User: The target is a bacterial toxin of the BrnT family, and the binder is a nanobody.

Target sequence: MECEWNPAKNDSNIAHHGIDFEDARRIFDGLVLERIDDRFDYGEERIIAIGVVDGRELYVVYTMREERRRIISARRVTRYEREAYYQALGG

Starting nanobody: EVQLQASGGGLVQAGGSLRLSCAASGRTSNIFATAWFRQAPGKEREFVTAIIVEGGWRSYTDSVKGRFTISRDNAKNTVYLEMNSLKPEDTAVYYCATLGLERGGMGTSRERYGYWGQGTQVTVSS

Computed backbone of the complex, before any changes:
């Protein structure tokens, strides 16, 4: 499945989080834990994905556009999120 | 102490859809995660997808991402696999399996799953 994004959002994400969406998209090449982001009513279904790229755990928010993932934001997981990720995977 | 019954398999044309069900009975309160595995002829049983009962965290093998959706009906203790855009490569016997609270962790290795249902055959023709 391909990914897409707004280039300006990627620039902002790099500036604020140090994460390039080109790197973030690679979490989908491995085992990813996903859930619906129900913290707000976004008017669309947003999905939280946690996965690993180059030994780094990333927290990626995306939405589905037809058969493509549209990446909205990407950051490193917090310590709590990292612990929850590995607990969910058994280790 | 957990019994699983998988159903919903069948023959469909490529591009078609099927919905598999995995009904759990017995000590269902001990279930941490439910997974679907599949085994094609001459191949080893491989992970397809799993869902954690608490929190709704899900995982998919890469080849089914965007086409398959796993879900759970808590009232019925039933896990579903919605399979869309089916390909001949999806042809396999599909098994559901559960992992108990004592093990924790949703893994992709079949050795982590302690209770298994009978398989249901999915055949996708060209």
């Amino acid at each position: 499945m391909e990914c897409e994004w707004n280039p300006a959002k990627n620039d902002s994400n790099i500036a604020h989080h140090g994460i390039d969406f080109e790197d973030a998209r690679r979490i989908f090449d491995g085992l990813v834990l996903e859930r619906i982001d129900d913290r707000f009513d976004y008017g669309e279904e947003r999905i939280i994905a946690i996965g690993v790229v180059d030994g780094r755990e990333l927290y990626v928010v995306y939405t589905m556009r037809e058969e493509r993932r549209r990446i909205i934001s990407a950051r490193r997981v917090t310590r709590y999120e990292r612990e929850a990720y590995y607990q969910a995977l058994g280790g | 102490e957990v019994q699983l019954q998988a159903s919903g398999g069948g023959l469909v044309q490529a591009g078609g859809s099927l919905r598999l069900s995995c009904a759990a009975s017995g000590r269902t309160s001990n279930i941490f995660a439910t997974a679907w595995f599949r085994q094609a002829p001459g191949k080893e049983r491989e992970f397809v997808t799993a869902i954690i009962v608490e929190g709704g965290w899900r995982s998919y093998t890469d080849s089914v991402k965007g086409r398959f959706t796993i879900s759970r009906d808590n009232a019925k203790n039933t896990v579903y696999l919605e399979m869309n855009s089916l390909k001949p490569e999806d042809t396999a016997v599909y098994y559901c399996a559960t992992l108990g609270l004592e093990r924790g962790g949703m893994g992709t290795s079949r050795e982590r799953y302690g209770y298994w249902g009978q398989g249901t055959q999915v055949t996708v023709s060209s």

Where does the nanobody sit?

Advisor: The site combines a largely hydrophobic patch of target strands (L33 to I36, I47, I48, I50), the adjoining loop (L31, V32), and a helix and tail (Q87 to G91). Numbering is sequential along each chain, with no antibody scheme. All structures and binding changes here are computed by a model, not measured.

User: What do F to N at position 32 and W to I at position 57 do to the nanobody?

Advisor: The candidate scores far below the start. In CDR1, F32 only grazes target A88, but W57 in CDR2 lies against target L33, E34, R35, I48 and I50. The variant cannot be placed reliably, perhaps because isoleucine covers too little of that patch.

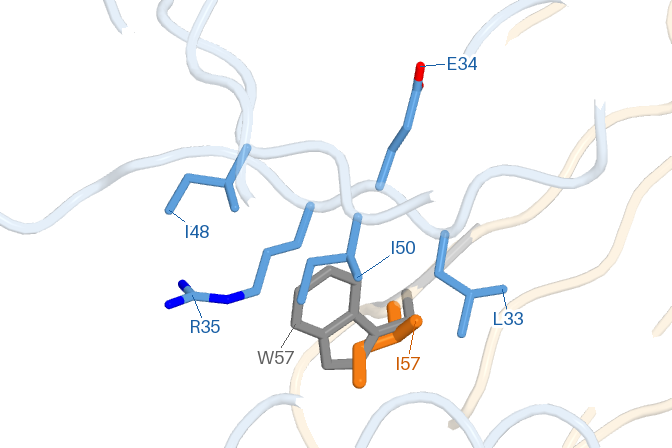
W to I at position 57 near target L33, I48 and I50, with the old side chain gray, the new one orange and target residues blue. The close-ups each come from a single predicted structure, whose polar contacts are dashed; some don't hold up in repeat predictions, and the text doesn't count them.

User: What about G to L at position 105 with G to F at position 107?

Advisor: Predicted affinity decreases. In the starting CDR3, G105 skims target Q87 to G90 and G107 has no lasting contact. The new binding mode is uncertain; bulky replacements for glycine may crowd or stiffen the loop.

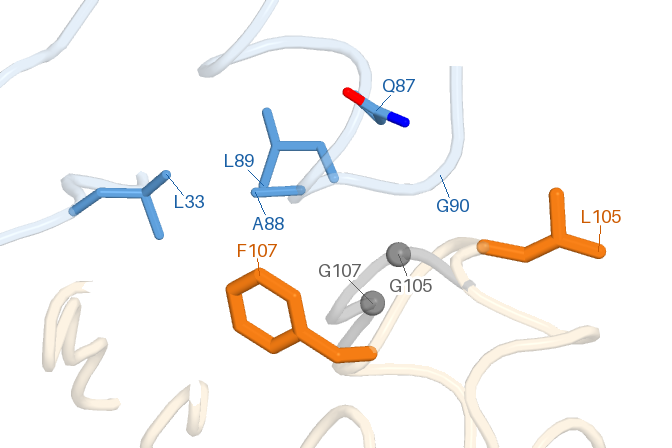
G to L at position 105 and G to F at position 107, with target Q87 to G90.

User: And W to L at position 57 with M to L at position 106?

Advisor: Predicted binding is much weaker, with no dependable placement. Besides removing the tryptophan ring, this alters M106 in CDR3, which touches target L33 and shares a backbone hydrogen bond with target A88. Staying hydrophobic appears insufficient.

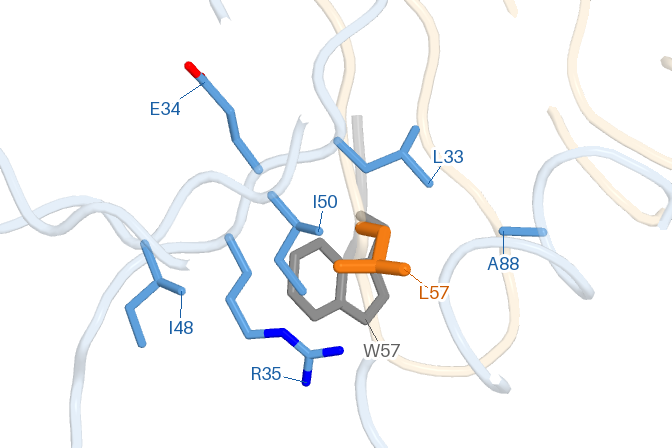
W to L at position 57, with target L33, I48 and I50.

User: Suppose W to L at position 57 comes with R to H at position 58 and T to S at position 108.

Advisor: The predicted effect is strongly negative, and the complex is again uncertain. Originally, R58 bonds backbone to backbone with target E34, while T108 brushes target L31. The tryptophan's loss is the common thread with the other large drops.

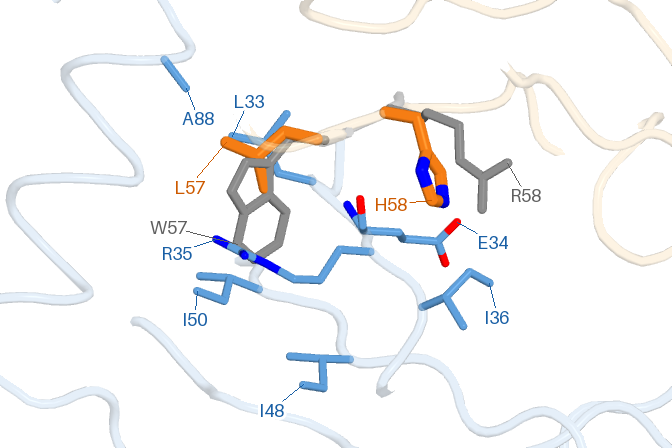
R to H at position 58 and W to L at position 57, with target L33 to I36.

User: How about W to F at position 57 and M to Y at position 106?

Advisor: This candidate also scores far below the start and has no trustworthy fit. Phenylalanine's smaller ring may not span the target's strand patch, or tyrosine may be too bulky where M106 meets target L33.

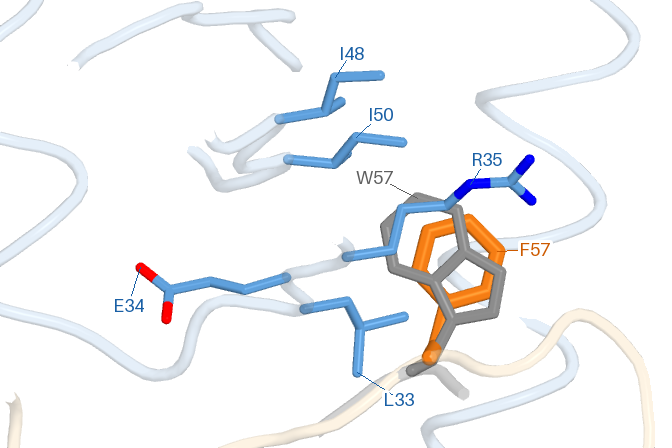
W to F at position 57, with target L33, I48 and I50.

User: What follows from R to Y at position 58 and L to V at position 99?

Advisor: Predicted affinity increases, making this the current lead. Y58 keeps the backbone bond to target E34 and adds packing against E34 and R35. A neutral ring plausibly suits the neighborhood of target R35 better than another positive charge. Position 99 has no stable contact either way, though an indirect contribution is possible.

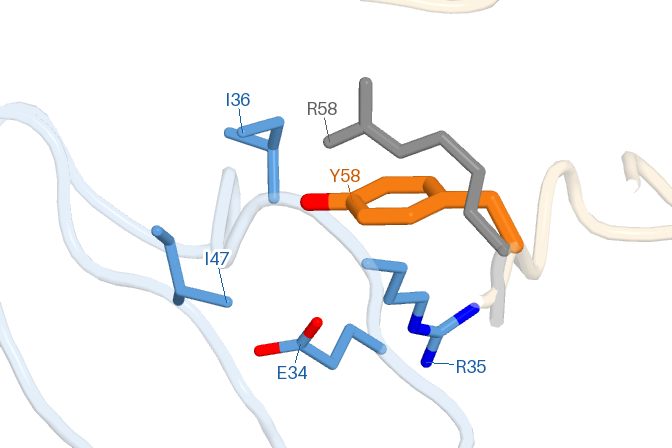
R to Y at position 58, with target E34, R35 and I36.

User: What about F to Y at position 32 with G to K at position 107?

Advisor: The pair is predicted to impair binding, so the current lead stands. F32 rests on target A88 in the lead, whereas Y32 only brushes Q87 and A88. K107 gains contact with target L89 and G90, which apparently does not compensate.

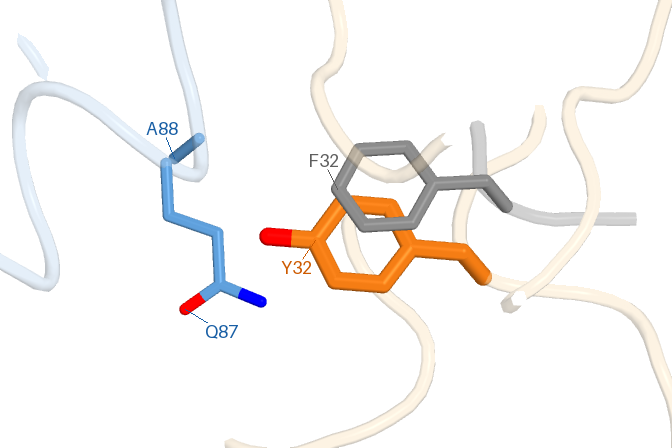
F to Y at position 32, with target Q87 and A88.

User: And W to R at position 57 with Y to R at position 58?

Advisor: Predicted affinity decreases sharply, and no reliable arrangement emerges. Both rings on the target strand give way to positive charges, probably a poor match for its hydrophobic residues and R35.

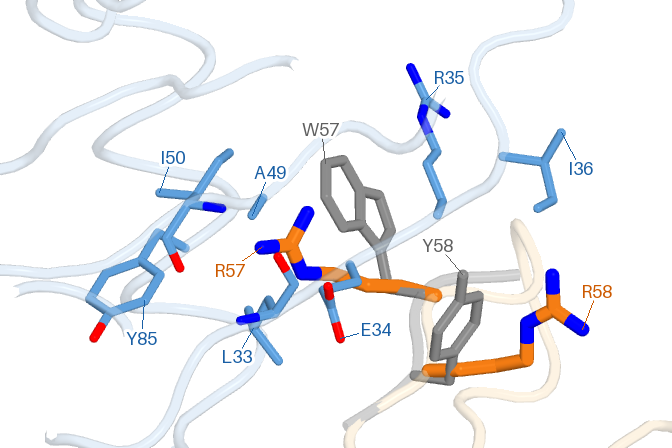
W to R at position 57 and Y to R at position 58, overlaid on the earlier design's pose near target L33, R35 and I50.

User: How does F to Y at position 32 fare with Y to S at position 58?

Advisor: It scores far below the current lead, and its position on the target is unclear. Serine is likely too small to reproduce Y58's packing on target E34 and R35, though the substitution beside target A88 may also matter.

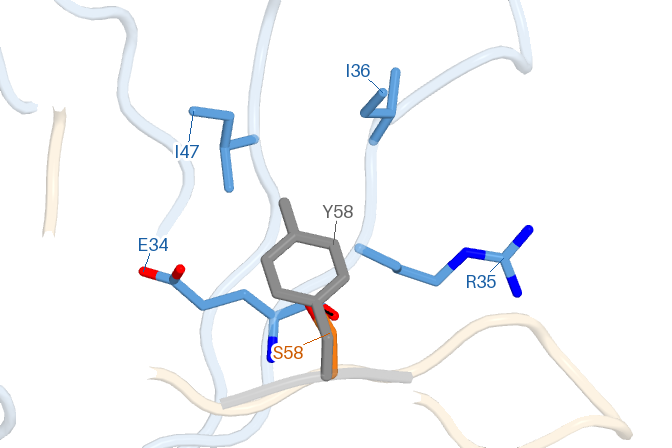
Y to S at position 58, with target E34, R35 and I36.

User: What about Y to V at position 58 and S to R at position 59?

Advisor: Predicted binding is weaker. V58 retains the bond and packing with target E34 but no longer reaches R35. R59 trades serine's hydrogen bond to the target V32 backbone for contact with L31, and binder M106 leaves target L33.

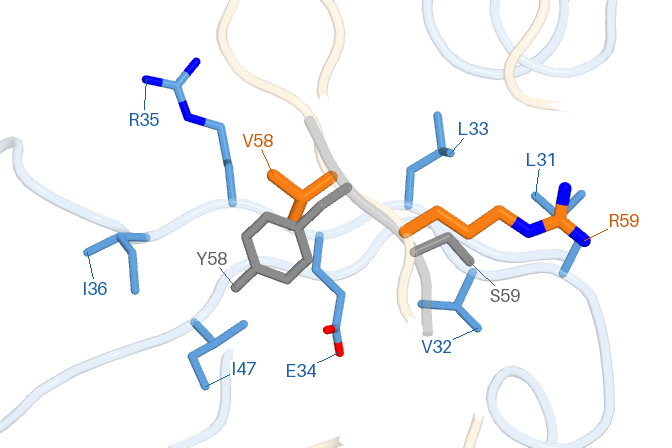
Y to V at position 58 and S to R at position 59, with target L31 to I36.

User: Take F to Y at position 32, S to R at position 59 and L to K at position 101.

Advisor: The predicted effect is strongly positive, and this becomes the current lead. R59 gives up the target V32 bond and now lies against target L89, perhaps using its long aliphatic stem. Y32 only grazes target Q87 and A88, and position 101 still makes no persistent contact. Binder I52 and M106 lose their packing on target A88 and L33, respectively, so contacts alone do not explain so large a gain.

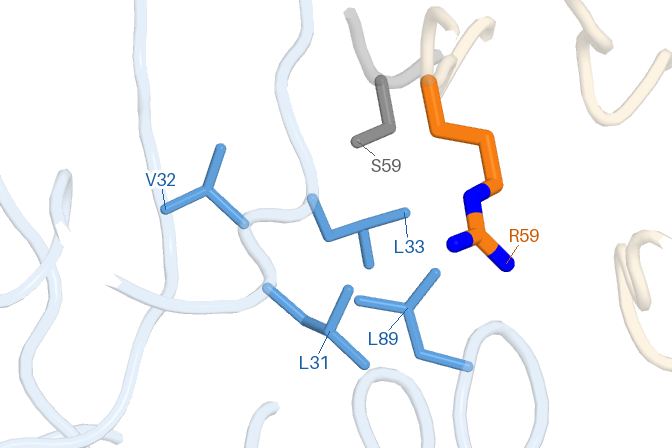
S to R at position 59, with target L31, V32 and L89.

User: What happens with W to F at position 57, R to I at position 59 and G to Q at position 107?

Advisor: Predicted affinity decreases greatly. F57 holds target L33, E34 and R35 but misses I48 and I50, suggesting that tryptophan's reach matters. I59 contacts target L31 and L33 instead of L89. Q107 skims target L89 and G90, where glycine skims A88, and binder I52 regains target A88.

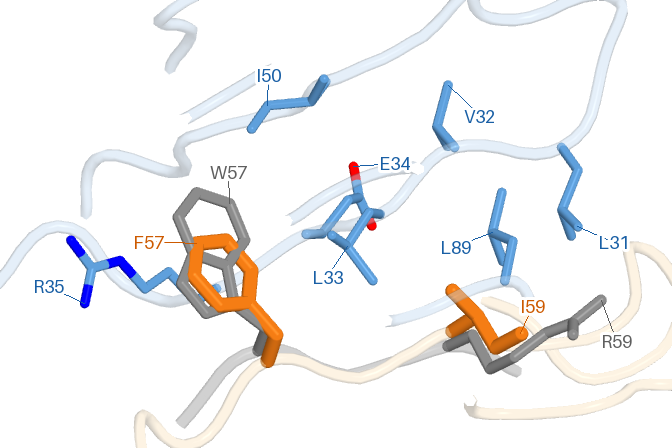
W to F at position 57 and R to I at position 59, with target L33, I50 and L89.

User: And R to S at position 59 with R to K at position 112?

Advisor: That scores far below the current lead. S59 recovers the target V32 bond but loses L89, and K112 in CDR3 drops arginine's contact with target G91. New contacts from binder M106 to target L89 and binder T108 to target L31 do not offset this. Either arginine, or both, may be important.

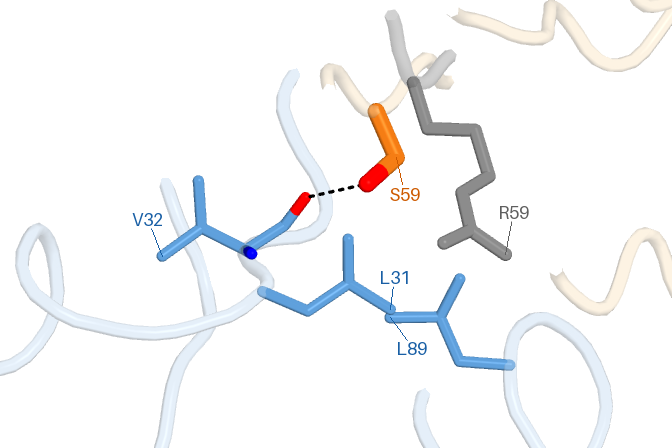
R to S at position 59, with target L31, V32 and L89.

User: What about W to H at position 57, G to D at position 105 and R to K at position 112?

Advisor: Together they are predicted to impair binding severely, leaving the complex ill defined. Histidine is small and polar for the patch around target I48 and I50. The other substitutions may disturb G105's backbone bond with target Q87 and R112's contact with target G91.

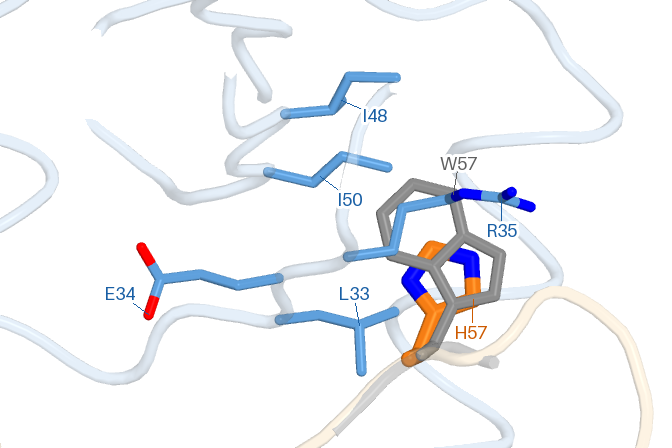
W to H at position 57, overlaid on the earlier design's pose near target L33, I48 and I50.

User: How do G to D at position 55 and G to S at position 105 fare?

Advisor: Predicted binding is stronger, and the candidate becomes the current lead. The glycines' backbone hydrogen bonds to target R35 and Q87 disappear; D55 just brushes R35, and S105 brushes Q87, A88 and G90. These contacts do not explain the gain, though aspartate may complement R35's charge.

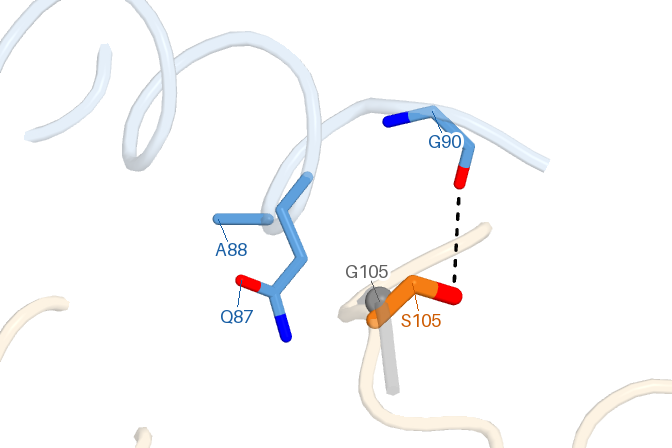
G to S at position 105, with target Q87, A88 and G90.

User: Consider Y to W at position 32, Y to N at position 58 and G to Q at position 104.

Advisor: The predicted effect is large and negative. W32 settles on target A88, Q104 packs and hydrogen bonds with target Q87 where glycine uses its backbone, and N58 adds a bond to target E34. Yet N58 loses target R35, which may outweigh those additions.

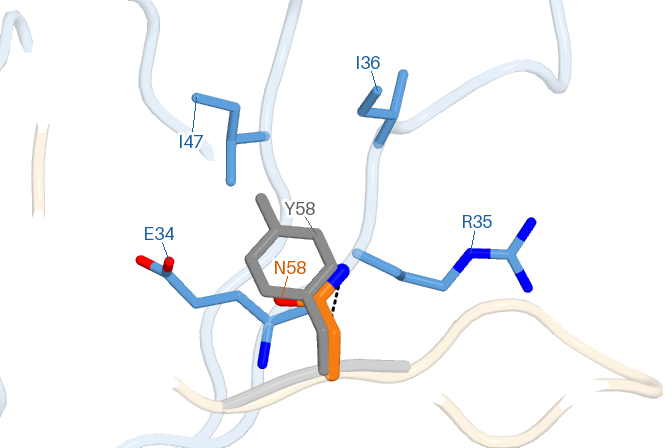
Y to N at position 58, with target E34, R35 and I36.

User: What about Y to F at both positions 32 and 58?

Advisor: Predicted affinity decreases. F32 loses tyrosine's light touch on target Q87 and A88, while F58 keeps its target contacts and adds I36. The contacts offer little explanation, but at least one of the hydroxyls seems useful.

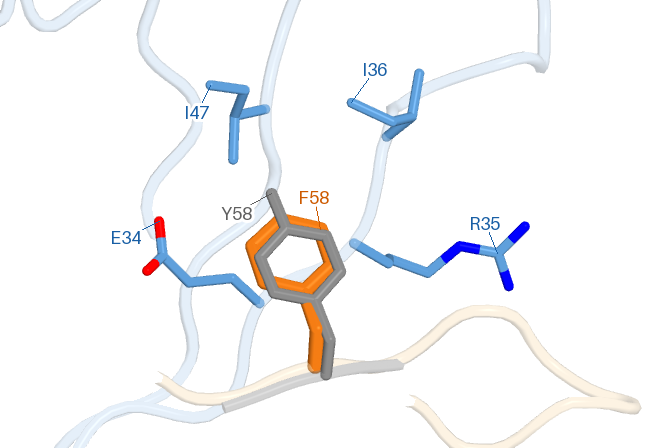
Y to F at position 58, with target E34, R35 and I36.

User: And D to L at position 55 with W to P at position 57?

Advisor: It scores far below the current lead, without a credible placement. Leucine removes the negative charge near target R35. Proline removes the broad ring and may distort the backbone next to Y58's bond with target E34.

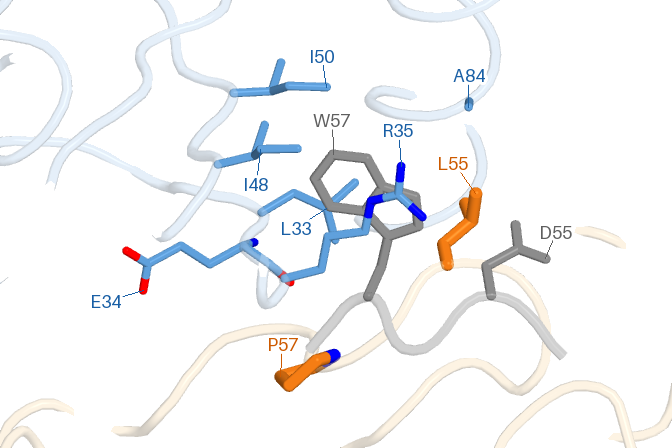
W to P at position 57 and D to L at position 55, overlaid on the earlier design's pose near target R35, I48 and I50.

User: What do G to L at position 56, W to S at position 57 and R to S at position 112 do?

Advisor: Predicted binding is far weaker, and the geometry is uncertain. In the lead, G56 grazes target E34 and R35, and R112 grazes target G91. Leucine may crowd CDR2, while serine probably leaves the tryptophan's patch uncovered.

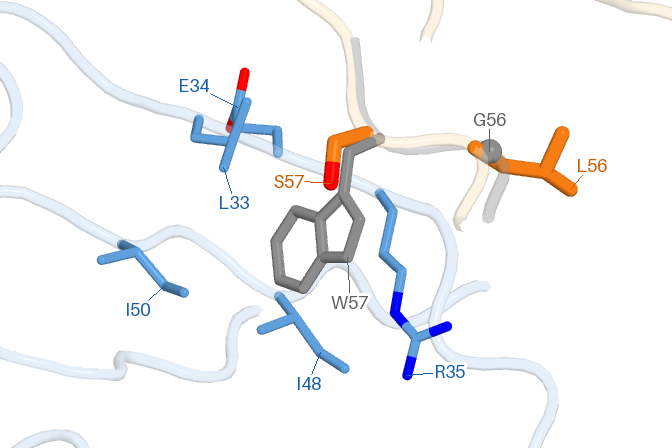
W to S at position 57 and G to L at position 56, overlaid on the earlier design's pose near target L33 to R35.

User: Which design is best overall?

Advisor: The current lead, which carries Y32, D55, Y58, R59, V99, K101 and S105. It scores far above the start, and its interface is predicted with confidence.

Final nanobody: EVQLQASGGGLVQAGGSLRLSCAASGRTSNIYATAWFRQAPGKEREFVTAIIVEDGWYRYTDSVKGRFTISRDNAKNTVYLEMNSLKPEDTAVYYCATVGKERGSMGTSRERYGYWGQGTQVTVSS

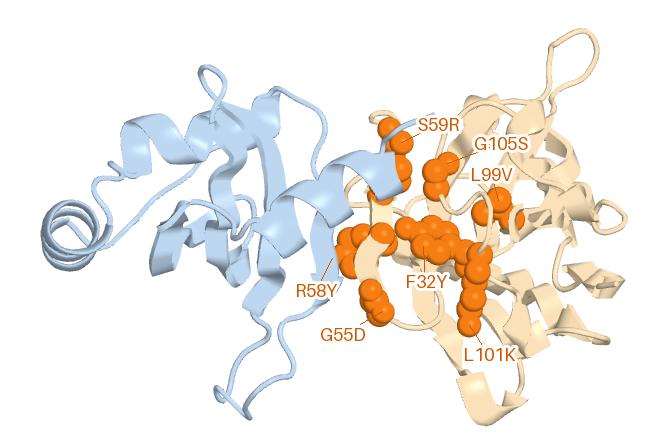
The whole final complex, with the target pale blue, the binder pale orange and side chains that differ from the start as orange spheres.

User: So what does this target want from a binder?

Advisor: The predictions favor a CDR2 anchored on the target's strands. Binder W57 supplies a broad ring across target L33, E34, R35, I48 and I50, and every candidate replacing it scores far lower. Binder Y58 combines a backbone bond to target E34 with aromatic packing on E34 and R35. Alongside Y58, long R59 reaches target L89.

At the target helix, CDR3 contributes backbone bonds from G104 to target Q87 and from M106 to target A88, which the methionine also packs against. Small residues at binder positions 105 and 107 and arginine at 112 appear preferable.

Because substitutions always come in groups, each preference is an inference. The predictions argue against shrinking the rings at 57 and 58, putting positive charge there, shortening R59, or replacing the CDR3 glycines with bulky residues.